# Designing a nanobody against a membrane-bound lysozyme inhibitor

The target is a membrane-bound inhibitor of c-type lysozyme from Pseudomonadota.

Target sequence: MRQMRQSRARSEGGAALLWALTLVTAGPSVAAAPWPFEGVWDCEVGTFTFTGSDYDSGEAPMPIVDIAPEGDTFTLTFEDDYQLSLAMNPDGTMTWFSPVSGDSFLCRRTP

The binder is a nanobody (VHH), numbered sequentially along its chain.

Starting sequence: EVQLVESGGGLVQAGGSLRLSCVASGIELLGKLNAWYRQPPGNERDWVATIIHGITFYADSVKGRFTVSRDNAKNTLYLQMNSLEPEDTATYYCWDEYNKIWGQGTLVTVSS

Predicted starting complex, target first:
């Protein structure tokens, strides 16, 4: 699920423009809540950035092609079928885990 | 004091089974990430199995033979090892990612 920009509806039906503005007065756009793992994280070995569509470990963004939630754990799949498991911990940290190598890092969200 | 203590290692014949335990003290195993690693004699430490939030993962070399589990009431991580092979000979270590703590290890020797 991604954060979405507000879109303004243009009224249809000729002169019925007035009530289209209920959405003109709409507050901030109704965006889907970002995934819990989105953000910039200090993951021991570097800074890792996750958005709803990309993972960047400091080289270049890697597109995320699938997100499979299971409780507080999220399996991300990338274009090469590479996978990461991200587990959100109760104290606000996140565990980064590679099911391929078994490597893991404890990540702390940066301000 | 915070520590992880492994037990259950020993000498076993190929094809046999062994169950390792890792008891945590001074911390609660929170169901985040706990893992087993092993270090064969003269070699680097290798990943064996991980449990994270109730989901388990295994290295290819042990998949189907080893099972990791955790008993929250006993604050204990387990590794059930079946169909043991001589290549499984190693010192086995328990790992808690959240607190960054290793156990001291328990030796498993698998004889042919």
């Amino acid at each position: 699920m991604r954060q979405m920009r507000q879109s303004r509806a243009r009224s249809e039906g000729g002169a019925a423009l007035l009530w289209a503005l209920t959405l003109v007065t709409a507050g901030p756009s109704v965006a889907a809540a970002p995934w819990p793992f989105e953000g910039v994280w200090d993951c021991e070995v570097g800074t890792f950035t996750f958005t709803g569509s990309d993972y960047d470990s400091g080289e270049a963004p890697m597109p995320i092609v699938d997100i499979a939630p299971e409780g507080d754990t999220f399996t991300l799949t990338f274009e090469d079928d590479y996978q990461l498991s991200l587990a959100m911990n109760p104290d606000g940290t996140m565990t980064w885990f590679s099911p391929v190598s078994g490597d893991s890092f404890l990540c702390r969200r940066t301000p | 004091e915070v520590q992880l203590v492994e037990s259950g290692g020993g000498l076993v014949q190929a094809g046999g089974s062994l169950r390792l335990s890792c008891v945590a003290s001074g911390i609660e195993l929170l169901g985040k990430l706990n893992a087993w690693y092993r270090q064969p004699p003269g070699n680097e430490r290798d990943w064996v199995a991980t449990i994270i939030h109730g989901i388990t993962f295994y290295a290819d070399s042990v998949k189907g033979r080893f099972t990791v589990s955790r008993d929250n009431a006993k604050n204990t991580l387990y590794l059930q090892m079946n169909s043991l092979e001589p290549e499984d000979t190693a010192t086995y270590y328990c790992w808690d990612e959240y607190n960054k703590i290793w156990g001291q290890g328990t030796l498993v020797t698998v004889s042919s």

The site spans several target strands, which carry A87, T95, F97 and S104–L106, and adjoining loops, which carry E44, D91 and P99. All structures and binding outcomes here come from computational prediction, not measurement.

Each step mutates the best design so far, called the reference, and is compared with it. Mutations are always in the binder.

## Step 1: Y98→Q

Predicted affinity rises sharply with Y98→Q, and the variant becomes the reference. In CDR3, the tyrosine packs against target D91 and hydrogen-bonds to it, whereas glutamine makes no stable contact. Binder K32 now forms a salt bridge with D91, suggesting that removing the ring frees this carboxylate for a better partner. Binder E97 also loses its unfavorable proximity to target E44.

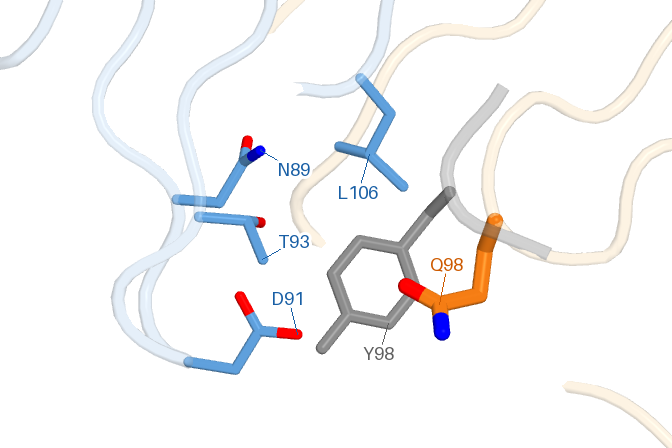
Y98→Q near target N89, D91 and L106, with the old side chain gray, the new one orange and target residues blue. These views use one predicted model apiece and draw its polar contacts as dashes; only those that persist from model to model count as bonds in the text.

## Step 2: I55→T

I55→T leaves predicted affinity about level, so the reference stands. The CDR2 isoleucine rests on target E70 and T73, while the smaller, polar threonine has no lasting contact. This packing apparently contributes little here.

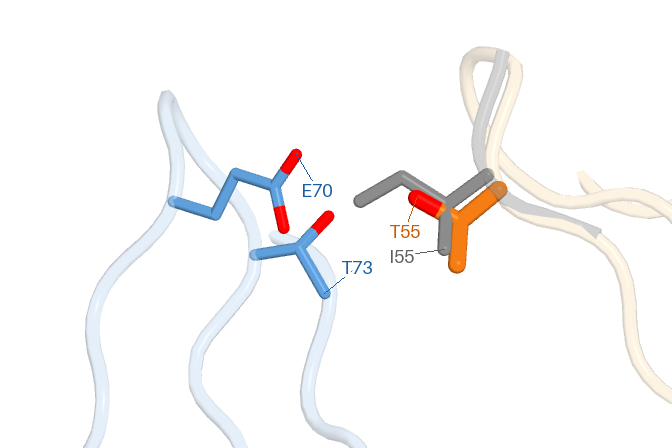
I55→T beside target E70 and T73.

## Step 3: G31→L/L33→F

G31→L/L33→F underperforms badly in silico. In the reference's CDR1, G31 grazes target N89 and L33 packs against target T95 and F97. The variant cannot be placed reliably. Added bulk may crowd the interface, but neither mutation is tested alone.

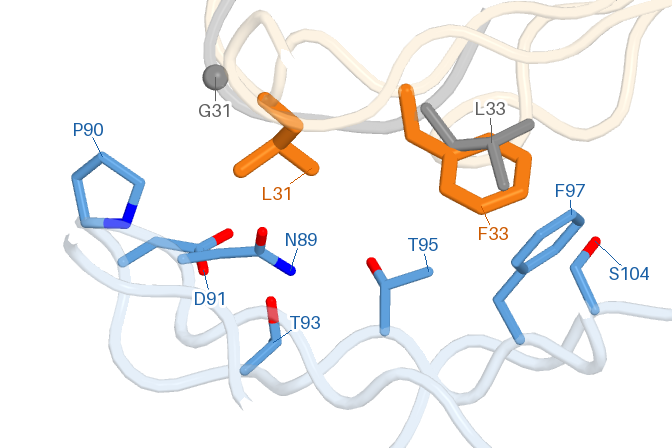
G31→L/L33→F near target N89, T95 and F97.

## Step 4: K32→V/E97→Q

K32→V/E97→Q is expected to reduce affinity. Valine in CDR1 still touches target N89 but gives up the lysine's contact with target L106 and salt bridge to target D91. Glutamine in CDR3 trades a hydrogen bond to target T95 for bonds to target S104 and the F105 backbone. The lost charge pair is a plausible cause.

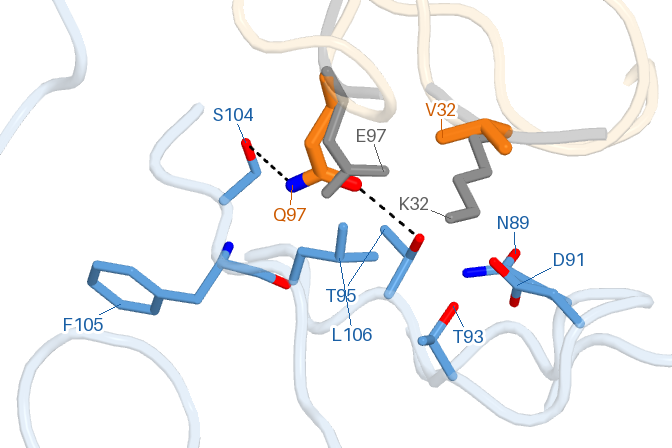
K32→V/E97→Q near target D91, T95, S104 and F105.

## Step 5: I52→L/I55→L

I52→L/I55→L outperforms the reference in silico and replaces it. At CDR2 position 52, isoleucine touches only target F97, while leucine also reaches target A87 and T95. L55 keeps the contacts with target E70 and T73. Leucine's later branch point may fit the surface under position 52 better, though the two effects are not separated.

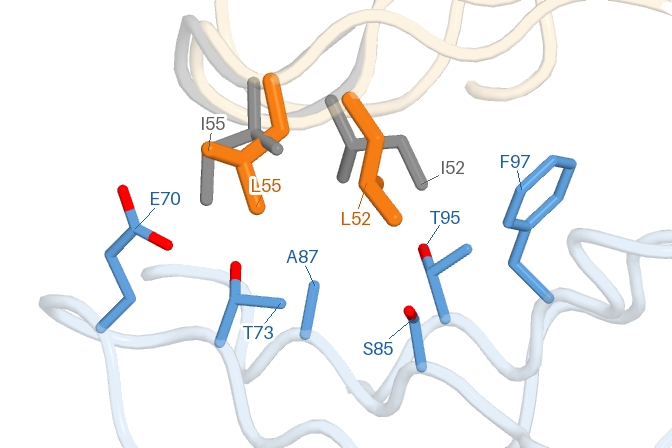
I52→L/I55→L against target E70, T73, A87, T95 and F97.

## Step 6: L52→F

L52→F is computed to be strongly unfavorable. Leucine fits against target A87, T95 and F97, but phenylalanine yields no dependable binding geometry. The space probably cannot take a rigid aromatic ring.

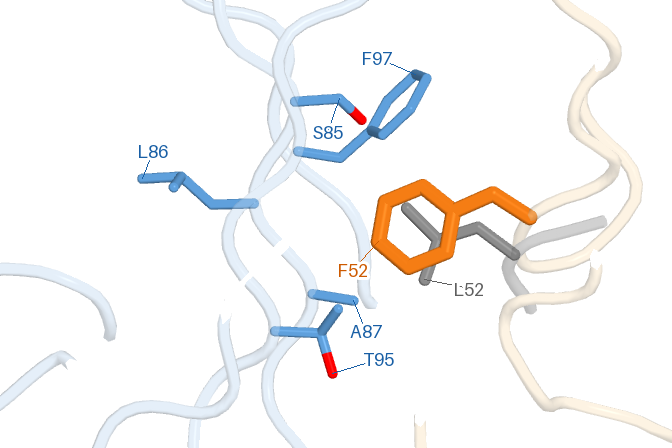
L52→F near target A87, T95 and F97.

## Step 7: H53→N/E97→K

Predicted affinity falls with H53→N/E97→K. The CDR2 histidine packs on target A87 and N89 and hydrogen-bonds to N89; asparagine bonds to target T73 instead. K97 leaves target T95 and forms a salt bridge with target E44. That new pair seems not to offset the losses, which include the bridge from binder K32 to target D91.

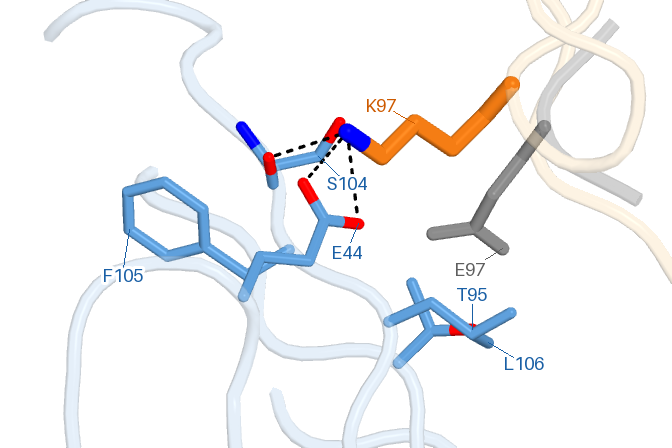
E97→K near target E44, T95 and S104.

## Step 8: H53→G

H53→G underperforms in silico. Glycine loses the histidine's hold on target A87 and N89 and only brushes target T73. Binder K32 also loses its salt bridge, and framework Y37 its hydrogen bond to the target G102 backbone. The histidine thus appears to steady the wider interface.

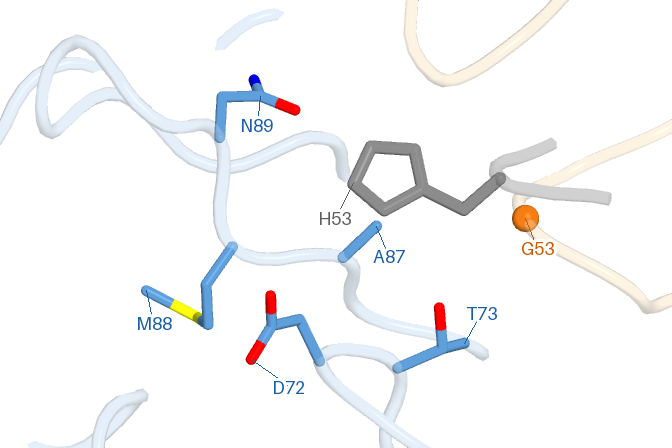
H53→G near target T73, A87 and N89.

## Step 9: T50→A/L55→V

T50→A/L55→V is expected to reduce affinity greatly. Both smaller CDR2 residues keep their partners: target F97 for A50, and target E70 and T73 for V55. However, binder L52 leaves target F97, and framework W47 leaves target S101. Packing may be looser, but these contacts do not fully explain so large a drop.

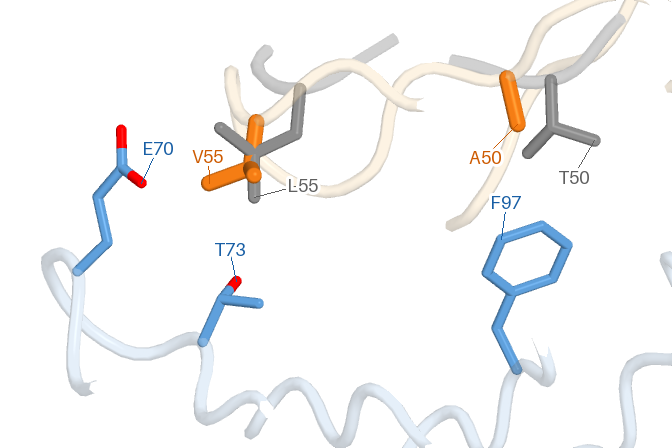
T50→A/L55→V against target E70, T73 and F97.

## Step 10: F57→Y/E97→L

F57→Y/E97→L is computed to be favorable and becomes the reference. In CDR2, tyrosine keeps the ring contacts with target F97 and P99 and adds a hydrogen bond to target S85. L97 gives up the glutamate's bond to target T95 and lies along target S104, F105 and L106, while binder L33 gains contact with S104. The added hydroxyl, the removal of a charge from a partly nonpolar surface, or both may help.

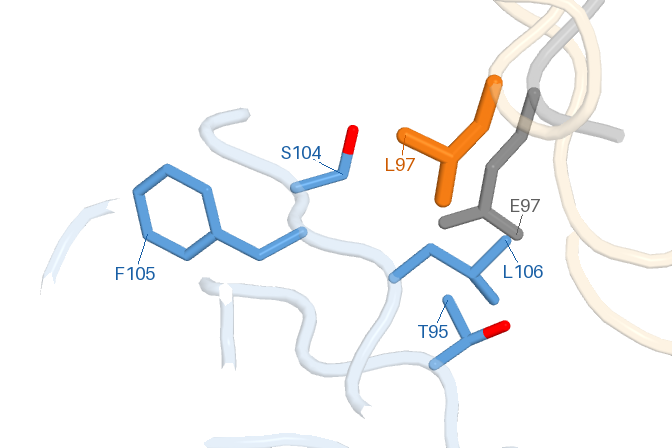
E97→L near target T95, S104, F105 and L106.

## Step 11: L55→Q/Y57→I

With L55→Q/Y57→I, predicted affinity falls steeply. Glutamine hardly reaches target E70 and T73. Isoleucine still touches target F97 but lacks the tyrosine's contact with target P99 and bond to target S85. Since position 55 tolerates threonine in step 2, the missing ring is the likelier cause.

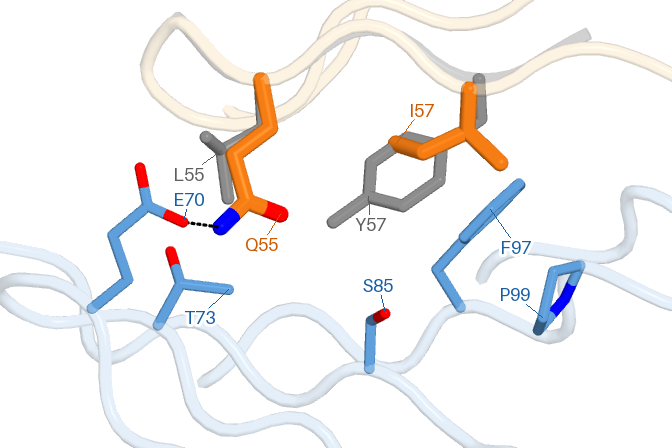
L55→Q/Y57→I near target E70, T73, S85, F97 and P99.

## Step 12: L33→F/Q98→N

L33→F/Q98→N underperforms the reference in silico. Phenylalanine keeps the leucine's contacts with target T95, F97 and S104, and asparagine, like glutamine, only skims target L106. Binder K32, however, loses target N89, D91 and L106, perhaps displaced by the larger ring next door.

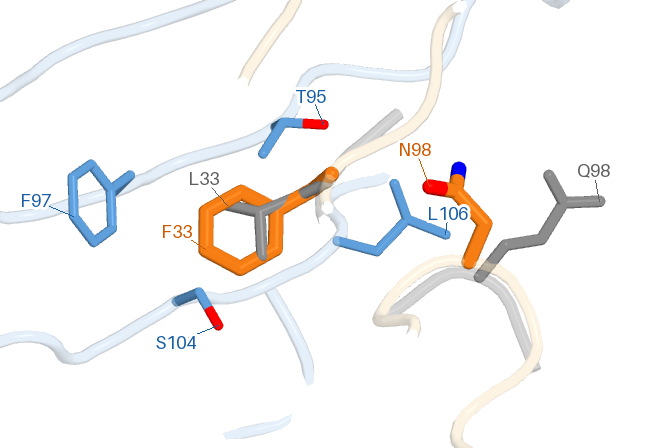
L33→F/Q98→N near target T95, F97, S104 and L106.

## Step 13: L33→V/L55→N

L33→V/L55→N is computed to be highly unfavorable. Valine retains target T95 but seems too short to reach target F97 and S104 as leucine does. Asparagine makes only glancing contact with target E70 and T73, and binder K32 again loses its salt bridge.

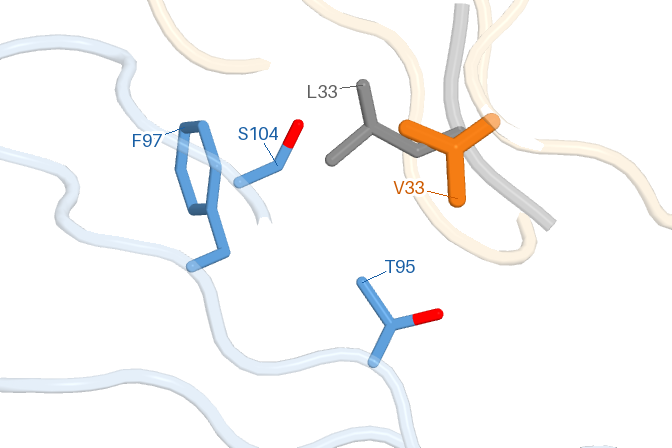
L33→V near target T95, F97 and S104.

## Step 14: L33→V/L55→G

Predicted affinity falls a long way with L33→V/L55→G. Neither new residue holds a stable contact, the binder shifts, and binder L52 comes off target T95. Shortening both leucines probably leaves too little packing to fix the orientation.

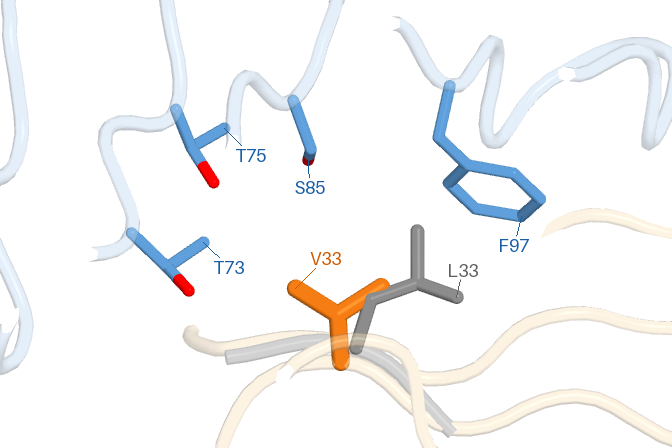
L33→V near target T73, S85 and F97, with the old binder laid onto the new pose.

## Step 15: L97→F

L97→F is expected to reduce affinity severely. Leucine lies along target S104–L106, but the variant docks differently, with its new ring against target T73, S85–A87, T95 and F97. The ring presumably fits the original spot poorly, and its many new contacts do not compensate.

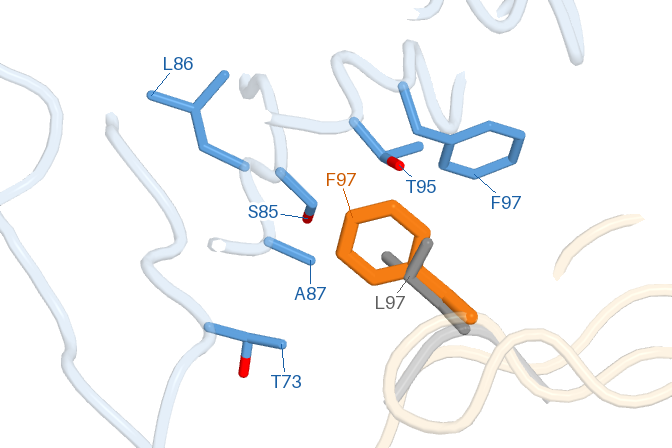
L97→F near target S85, A87, T95 and F97, with the old binder laid onto the new pose.

## Step 16: L33→R/Y57→F

L33→R/Y57→F underperforms by a wide margin in silico, and no credible pose emerges. Arginine brings a long, charged side chain to where leucine meets target T95, F97 and S104. Phenylalanine lacks the hydroxyl that bonds to target S85. Earlier references dock with F57, so arginine is the stronger suspect.

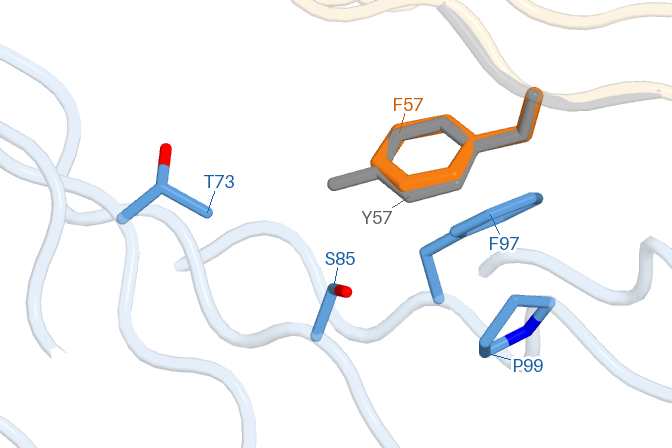
Y57→F near target S85, F97 and P99, with the variant laid onto the earlier design's pose.

## Step 17: T50→V/L97→Y

T50→V/L97→Y is computed to be very unfavorable. Valine touches target F97 as threonine does. Tyrosine keeps the packing on target S104–L106 and adds hydrogen bonds to target E44 and the S104 and L106 backbones. Yet binder L33, Y37 and W47 each lose a contact, so the ring may wedge this stretch of the target away.

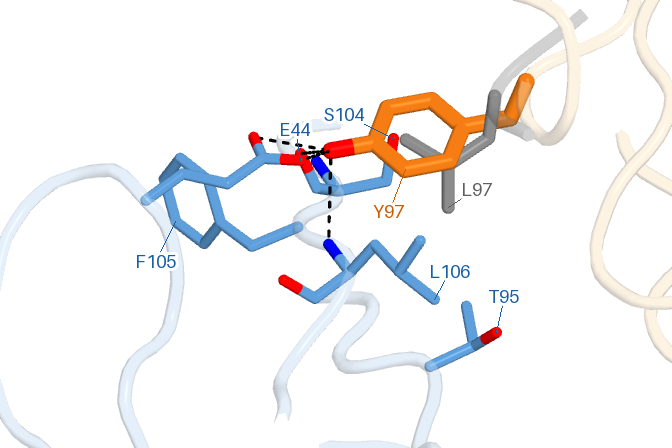
L97→Y near target E44, S104, F105 and L106.

## Step 18: L52→V/L97→F

Predicted affinity falls drastically with L52→V/L97→F, and the binder has no reliable placement. Valine shortens the side chain that covers target A87, T95 and F97. L97→F is already harmful alone in step 15, so the valine's share is unknown.

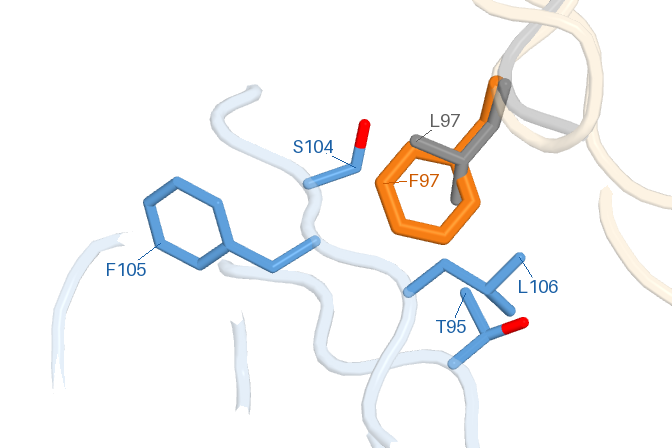
L97→F near target S104, F105 and L106, with the variant laid onto the earlier design's pose.

## Step 19: H53→G/Q98→D

H53→G/Q98→D is expected to reduce affinity. Glycine again forfeits target A87 and N89, while aspartate, like glutamine, just grazes target L106. Binder K32 loses its salt bridge and binder L52 leaves target F97. The result resembles step 8, so losing the histidine could account for it.

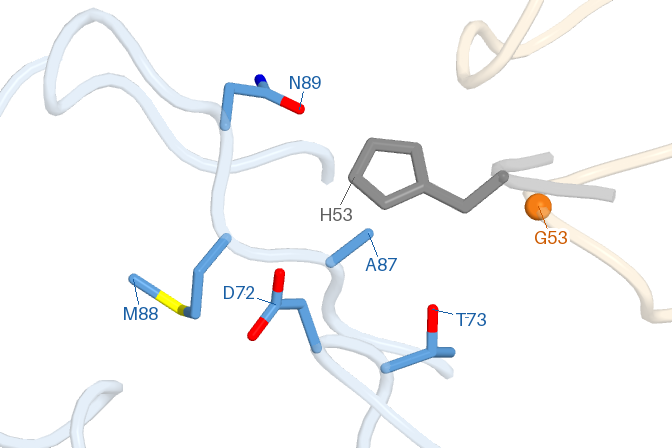
H53→G near target T73, A87 and N89.

## Final design

The best design is the reference from step 10, carrying I52→L/I55→L/F57→Y/E97→L/Y98→Q. It far outperforms the starting nanobody in silico, and its interface is predicted with confidence.

Final sequence: EVQLVESGGGLVQAGGSLRLSCVASGIELLGKLNAWYRQPPGNERDWVATILHGLTYYADSVKGRFTVSRDNAKNTLYLQMNSLEPEDTATYYCWDLQNKIWGQGTLVTVSS

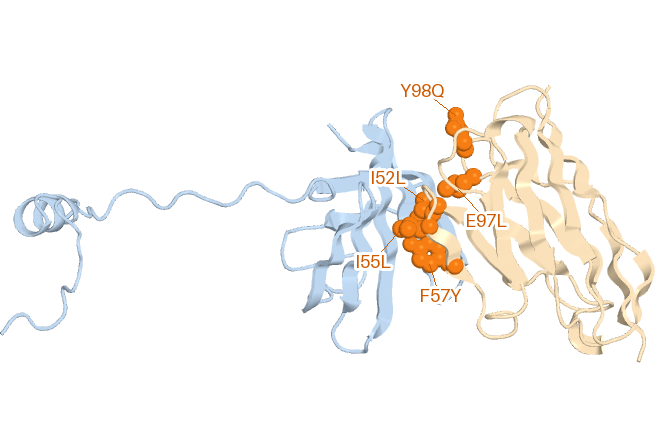
The final complex, with the target pale blue, the binder pale orange and side chains that differ from the start as orange spheres.

## What this target wants from a binder

The predictions favor close nonpolar packing around target F97, supplied by binder L33, W47, T50, L52 and Y57. Leucine suits binder positions 33 and 52, and also position 97 against target S104–L106. Position 57 appears to need an aromatic ring, with tyrosine also reaching target S85. Position 55 holds leucine but seems less demanding.

Polar contacts surround this core: binder K32 with target D91, binder H53 with target N89, binder Y37 with the target G102 backbone, and binder K100 with target E44. At binder position 98, glutamine is favored over tyrosine, probably because it leaves D91 available to K32.

The predictions argue most directly against phenylalanine at binder positions 52 and 97 and glycine at 53. Designs with a bulkier, shorter or charged residue at 33, or a substitution at 50, also fare poorly, though always alongside another mutation. Extra hydrogen bonds or salt bridges do not appear to pay when they come at the cost of established contacts.